Editing a nanobody against a LIM zinc-binding protein

The target is a LIM zinc-binding domain-containing protein from Orbiculariae.

Target sequence: MENQYRKKSVSQYCWDCGETIRDKYLLYALDRYWHTECLKCSVCRVMLADAGTSCYTKSGLILCREDYLRLFGREGECQACHETIPATEMVMKIQGLAYHLRCFICSRCHGALSLGDKYQLWEGRLLCDRECLRLFRKSMGAPPNRRAPKAPRMAASTAKT

Starting nanobody, numbered sequentially rather than by an antibody scheme: QVQLVESGGGLVQPGGSLRLSCAASGFIFSIKTMAWFRQAPGKEREGVSWLLISLDVPTYVDSVKDRFTISRHNANNTVYLQMNMLKPEDTAIYYCAAKNGFYPLRNPKRYDYWGQGTQVTVSS

A model of the two together, with the target as the first chain:
């Protein structure tokens, strides 16, 4: 997300450096005003106002694309709801796929999934048994799966602080 | 509230190393960013390094990048600044600061909590 504004008639202070913005143009981000040269990636400090530079806001951070993907990319994406999981949040991991704790439910019946129980996994979606998998795949228009994999057991996820 | 206490300052020769510590106590659960600022004689206080606490993400200004390392010890609520390859221009009083917010802001007025400072002198 990239924000640029013409200077308002009322003087604005740069949120980063604290000085009055006297330039013709300024940026608006995180509900604050910034000099174009002061708005930088929260991690690598690359200037984000440069032409063609994408920027992303998440959790009160402003990030370049590279650092956004590193911190919140596909490895930090919940495979059930497809929303980004903050790096500080506990997750459930199954075969390298991450899920919010609140999303660790069957995709068909919405029943809770327990560690150590068998599960079915289809295109990142969790199903509690083979019948739920069959019904869920049918509702999605998928052809019958003739080679159902052996149901693996749930594994513990990585904990944060 | 939150109390911050720095230690580890001193006199070193150019090329030497120091490790600064900032011990935090009180209601620290609301703190999202810990930062190191420094102030050389006759100069304004400037940001040096930031640690986004719950994310464990370090950020550095260009002049100290690859020489300084900010880190945290979870058990002691202590943030460290390992300073290597020290130069005379690193001479300053170093301050630990903290705020409730993640963006590594340079404006000192955005930081709610400050330590007393610790002197670092780099001279031949």
């Amino acid at each position: 997300m990239e924000n640029q504004y013409r200077k308002k008639s009322v003087s604005q202070y740069c949120w980063d450096c604290g000085e009055t913005i006297r330039d013709k143009y300024l940026l608006y981000a995180l509900d604050r005003y910034w000099h174009t040269e002061c708005l930088k990636c929260s991690v690598c400090r690359v200037m984000l106002a440069d032409a063609g530079t994408s920027c992303y806001t998440k959790s009160g951070l402003i990030l370049c694309r590279e650092d956004y993907l590193r911190l919140f990319g596909r490895e930090g994406e919940c495979q059930a709801c497809h929303e980004t999981i903050p790096a500080t949040e506990m997750v459930m991991k199954i075969q390298g796929l991450a899920y919010h704790l609140r999303c660790f439910i069957c995709s068909r019946c919405h029943g809770a999934l327990s560690l150590g129980d068998k599960y079915q996994l289809w295109e990142g979606r969790l199903l509690c048994d083979r019948e739920c998998l069959r019904l869920f795949r049918k509702s999605m228009g998928a052809p019958p799966n003739r080679r159902a994999p052996k149901a693996p057991r749930m594994a513990a996820s990585t904990a944060k602080t | 509230q939150v109390q911050l206490v720095e230690s580890g300052g001193g006199l070193v020769q150019p090329g030497g190393s120091l490790r600064l510590s900032c011990a935090a106590s009180g209601f620290i659960f609301s703190i999202k960013t810990m930062a190191w600022f420094r102030q050389a004689p006759g100069k304004e206080r400037e940001g040096v390094s930031w640690l986004l606490i719950s994310l464990d993400v370090p950020t550095y200004v260009d002049s100290v990048k690859d020489r300084f390392t900010i880190s945290r010890h979870n058990a002691n609520n202590t943030v460290y600044l390992q300073m290597n390859m020290l130069k005379p221009e690193d001479t300053a009083i170093y301050y630990c600061a903290a705020k409730n917010g993640f963006y590594p802001l340079r404006n000192p007025k955005r930081y709610d909590y400050w330590g007393q400072g610790t002197q670092v002198t780099v001279s031949s």

All structures and outcomes here are computed predictions, judged at the binding interface, and none is a measurement.

Trial 1. Q: With the starting nanobody as the reference, what does F102N in CDR3 do? A: Predicted binding is stronger. Binder Phe102 rests against target Leu61. Asn102 keeps that contact, adds target Gly60 and hydrogen-bonds to the backbone of target Ser59, although binder Leu52 loses its packing against Leu61. A compact polar side chain probably suits this loop's backbone better than an aromatic ring. The edited design becomes the reference.

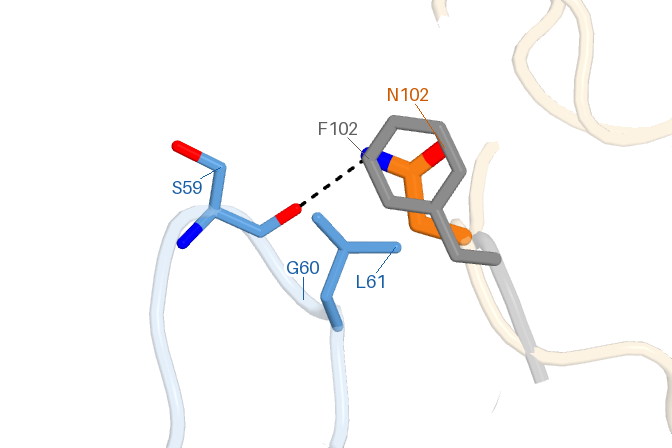
F102N beside target Ser59, Gly60 and Leu61, with the old binder overlaid on the new pose, the old side chain gray, the new one orange and target residues blue. Dashes in these pictures mark polar contacts in a single prediction; the text goes by what most predictions agree on, which may be fewer bonds.

Trial 2. Q: What follows when Y103W exchanges one CDR3 aromatic for another? A: The modelled interaction gets much weaker, and the edit is dropped. Binder Tyr103 lies against target Trp34 and Ile62 and hydrogen-bonds to the backbones of target Cys38 and Lys40. With tryptophan, no reliable binding arrangement emerges. The larger ring may not fit, and it lacks tyrosine's hydroxyl.

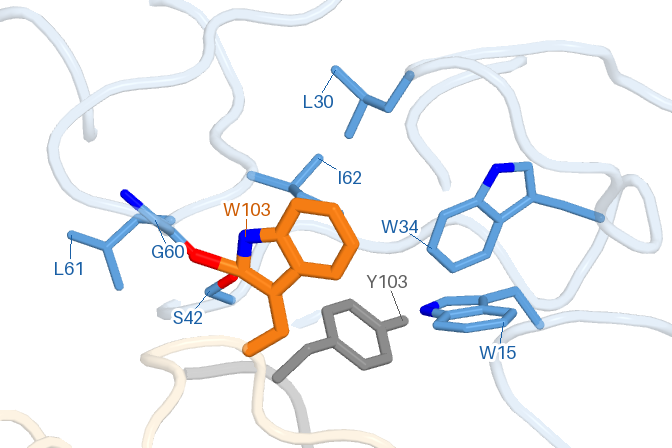
Y103W among target residues including Trp34, Ser42 and Ile62.

Trial 3. Q: How does N107S in CDR3 compare with the reference? A: It is predicted to be neutral, so Asn107 stays. Either binder residue touches target Cys17 and makes a backbone-to-backbone hydrogen bond with target Asp16, a bond that needs no particular side chain. Binder Arg110 gains hydrogen bonds to the backbones of target Cys14 and Trp15, without a net benefit.

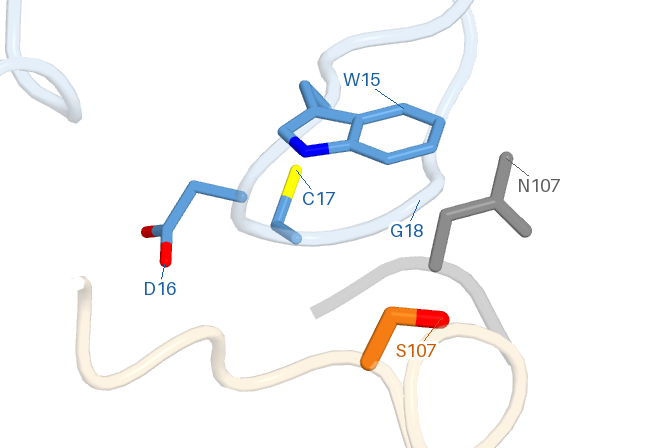
N107S beside target Trp15, Asp16, Cys17 and Gly18.

Trial 4. Q: What is the effect of F27W in CDR1? A: Predicted binding is essentially unchanged, and the reference stands. Neither Phe27 nor Trp27 of the binder has a persistent contact with the target, which is probably why enlarging the ring matters little.

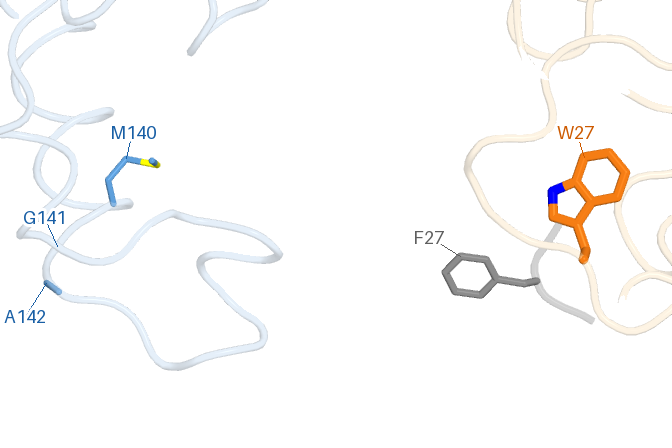
F27W with target Met140, Gly141 and Ala142.

Trial 5. Q: How does the nanobody fare with L105F in CDR3? A: It is predicted to bind about as tightly as before, and Leu105 stays. Leucine and phenylalanine both sit against target Trp15, Asp16 and Trp34. This largely aromatic patch seems to accept either hydrophobic shape.

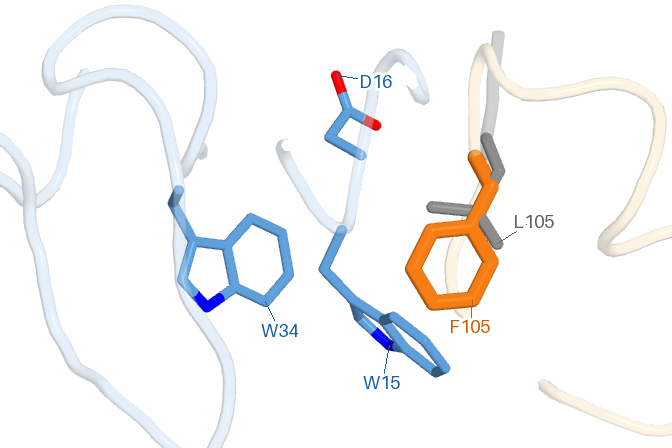
L105F beside target Trp15, Asp16 and Trp34.

Trial 6. Q: What comes of L52T, which puts a smaller, more polar residue in CDR2? A: The modelled interaction stays about the same, and the edit is not kept. Binder Leu52 only grazes target Ser42 and Leu61, and Thr52 just brushes Leu61, so there is apparently little to lose. Binder Val57 shifts from target Val43 to Leu71, and binder Tyr103 picks up target Leu30.

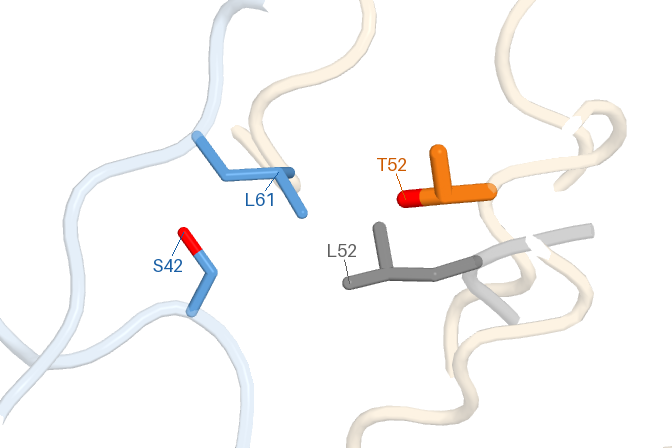
L52T with target Ser42 and Leu61.

Trial 7. Q: What happens when Y103A trims a CDR3 side chain to a methyl group? A: Predicted binding is weaker, so Tyr103 remains. Alanine gives up the packing against target Trp34 and Ile62 and the hydrogen bonds to target Cys38 and Lys40, making only a faint contact with target Gly60. Binder Leu52 regains target Leu61, but that apparently cannot replace the tyrosine's contribution.

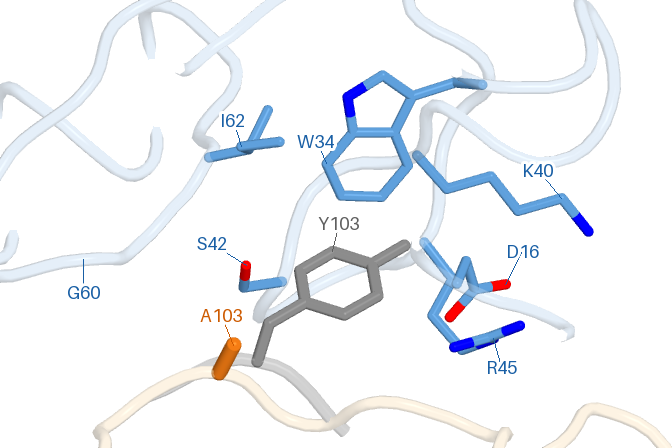
Y103A among target residues including Trp34, Lys40, Gly60 and Ile62.

Trial 8. Q: How does R106G in CDR3 affect the design? A: It is expected to hurt greatly and is discarded. Binder Arg106 leans on target Asp16 and hydrogen-bonds to it through its own backbone. The glycine variant cannot be placed on the target with confidence. Glycine could in principle make those bonds, so lost side-chain packing or a floppier loop is a plausible cause.

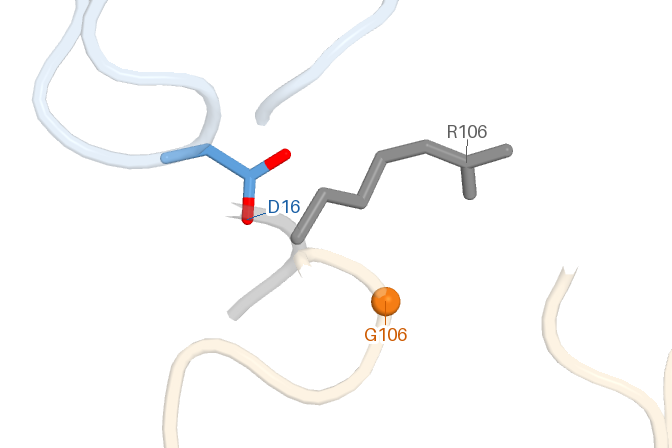
R106G with target Asp16.

Trial 9. Q: What does G26V do in CDR1? A: The nanobody is predicted to bind more weakly, and Gly26 stays. Neither residue engages the target steadily, and the only new contact, binder Thr59 against target Val43, does not explain the result. Valine might disfavor a loop shape that glycine allows.

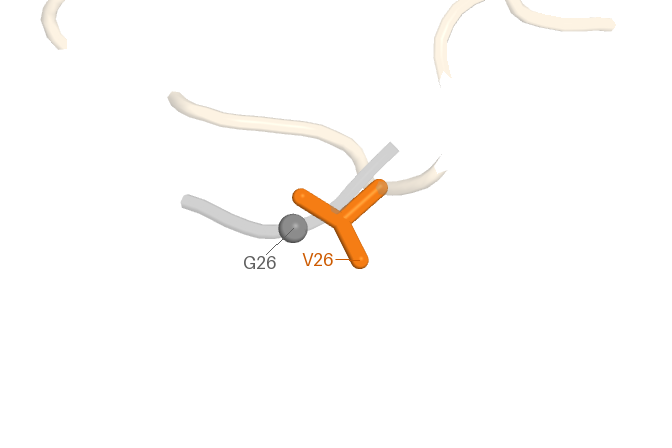
G26V, with no target residue near enough to be drawn.

Trial 10. Q: What results from R106K, an exchange of positive residues in CDR3? A: Predicted binding holds level, and Arg106 is retained. Lysine preserves the backbone hydrogen bonds and packing with target Asp16, while adding a salt bridge to it and a contact with target Cys17. Set beside glycine, this suggests that either long, positive side chain can serve next to the acidic Asp16.

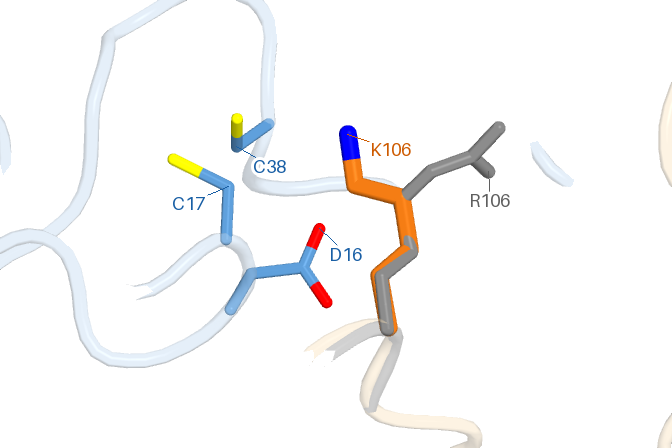
R106K with target Asp16, Cys17 and Cys38.

Trial 11. Q: How does the design respond when T59D adds a negative charge to CDR2? A: The edit is predicted to be neutral and is not adopted. Binder Thr59 lies against target Arg45. Aspartate keeps that contact and forms a salt bridge, and binder Tyr103 gains a hydrogen bond to the same arginine. The cost of stripping water from the charges may cancel their attraction.

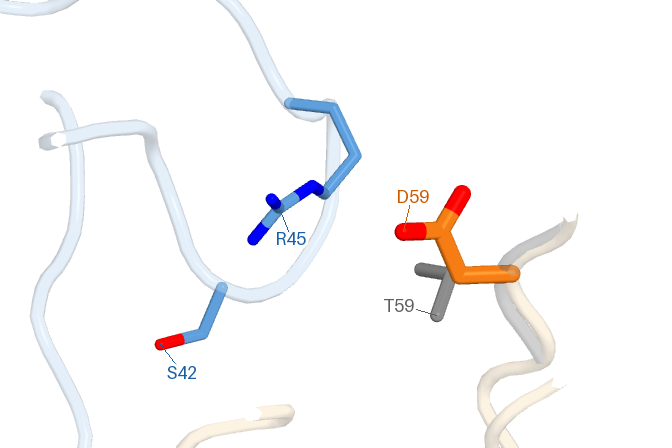
T59D beside target Ser42 and Arg45.

Trial 12. Q: What is the outcome of N102W in CDR3? A: The modelled interaction gets weaker, so Asn102 stays. Tryptophan still hydrogen-bonds to the backbone of target Ser59 and touches target Leu61, but it rests against Ser59 in place of Gly60. The hydrogen bond alone is thus not enough. Both aromatics tried here miss Gly60, suggesting that the smaller asparagine fits this loop more closely.

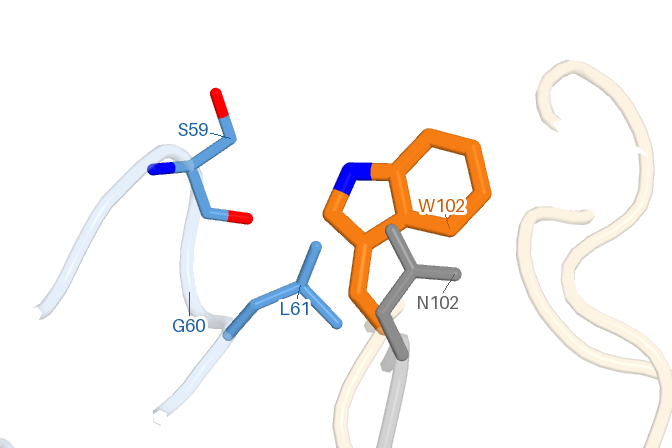
N102W beside target Ser59, Gly60 and Leu61.

Trial 13. Q: What follows from L105G in CDR3? A: Predicted binding is far weaker, and the edit is dropped. Binder Leu105 covers target Trp15, Asp16 and Trp34, whereas the glycine variant yields no dependable complex. Since phenylalanine is tolerated, the likely requirement is hydrophobic bulk against the tryptophans, though added flexibility could also contribute.

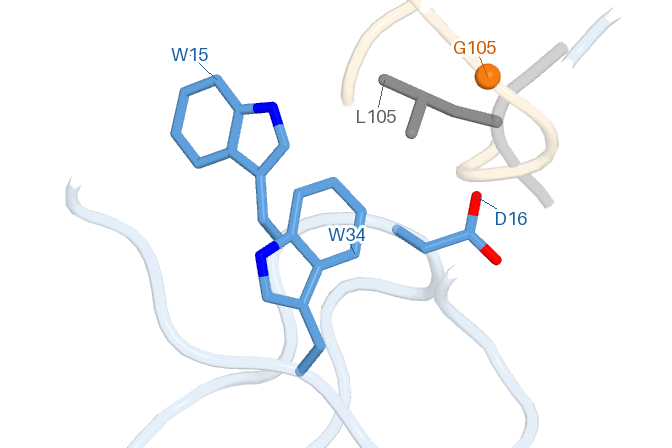
L105G with target Trp15, Asp16 and Trp34.

Trial 14. Q: How does L55N in CDR2 turn out? A: It is predicted to be strongly deleterious, so Leu55 remains. Binder Leu55 nestles against target Leu61, which asparagine hardly reaches. The two side chains are similar in size, so the loss probably comes from putting a polar amide where nonpolar surfaces meet.

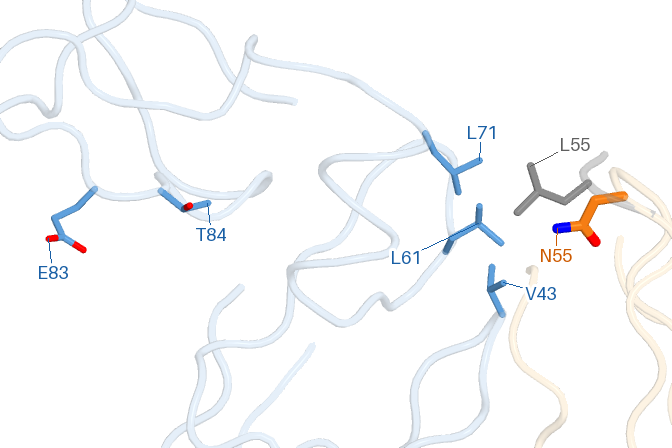
L55N among target residues including Val43, Leu61 and Leu71.

Trial 15. Q: What happens when Y103F removes a hydroxyl from CDR3? A: The edit is expected to hurt and is not kept. Phenylalanine preserves the ring's contacts with target Trp34 and Ile62 but loses the hydrogen bonds to the backbones of target Cys38 and Lys40. This is the clearest sign that the hydroxyl matters, and it fits the losses with alanine and tryptophan.

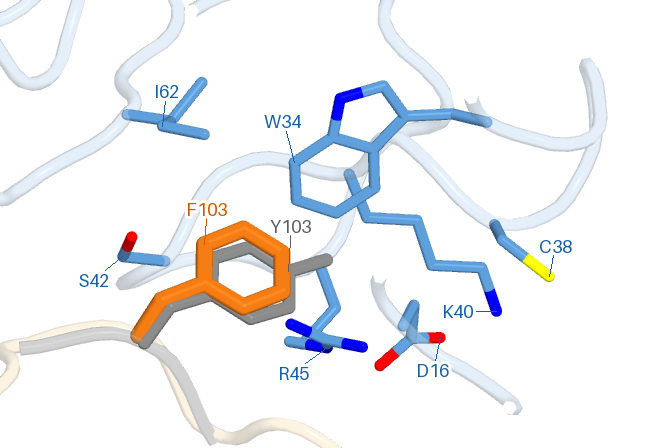
Y103F among target residues including Trp34, Cys38, Lys40 and Ile62.

Trial 16. Q: What is the effect of N107Y in CDR3? A: The nanobody is predicted to bind more tightly, and this design becomes the reference. Tyrosine keeps the backbone hydrogen bond with target Asp16 and the contact with Cys17, and extends to target Gly18. Binder Arg110 also gains a hydrogen bond to the backbone of target Trp15. That bond appears with the neutral N107S too, so the ring's broader packing is the likelier cause.

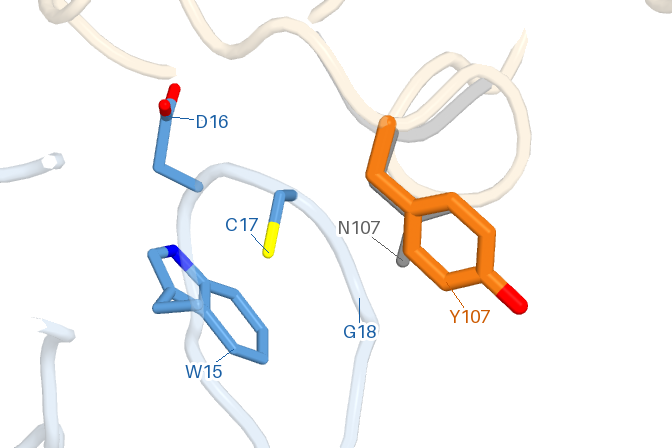
N107Y beside target Trp15, Asp16, Cys17 and Gly18.

The best design overall carries F102N and N107Y. Its predicted binding is much stronger than that of the starting nanobody, although confidence in the modelled interface is moderate.

Final sequence: QVQLVESGGGLVQPGGSLRLSCAASGFIFSIKTMAWFRQAPGKEREGVSWLLISLDVPTYVDSVKDRFTISRHNANNTVYLQMNMLKPEDTAIYYCAAKNGNYPLRYPKRYDYWGQGTQVTVSS

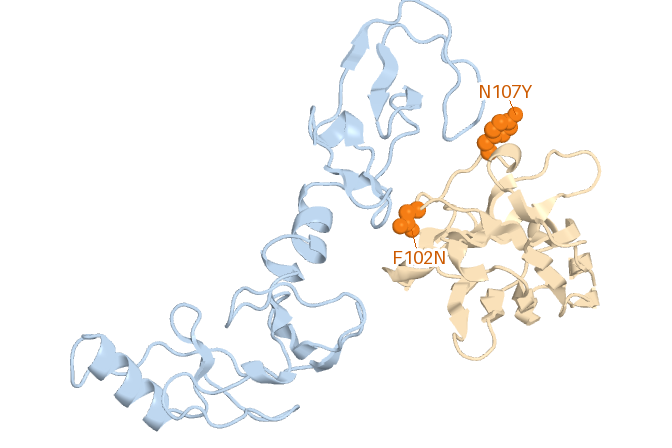
The whole final complex, with the target pale blue, the binder pale orange and the side chains changed by F102N and N107Y as orange spheres.

Against this target, the predictions favor an interface carried mainly by CDR3, combining packing with hydrogen bonds to the target's loop backbones. Binder position 102 does best with a compact, polar asparagine against target Ser59 to Leu61. Position 103 favors tyrosine, with its ring on target Trp34 and Ile62 and its hydroxyl available to the backbones of Cys38 and Lys40. Position 105 takes leucine or phenylalanine against target Trp15 and Trp34, and position 106 takes arginine or lysine beside target Asp16. At 107, tyrosine across target Cys17 and Gly18 is preferred to a small polar residue. In CDR2, a hydrophobic Leu55 against target Leu61 is also favored.

The predictions argue against bulky aromatics at binder position 102, replacing Tyr103, glycine at 105 or 106, a polar amide at 55, and valine at 26, even though that position has no steady contact with the target. Added salt bridges at 59 or 106 bring no clear predicted gain by themselves.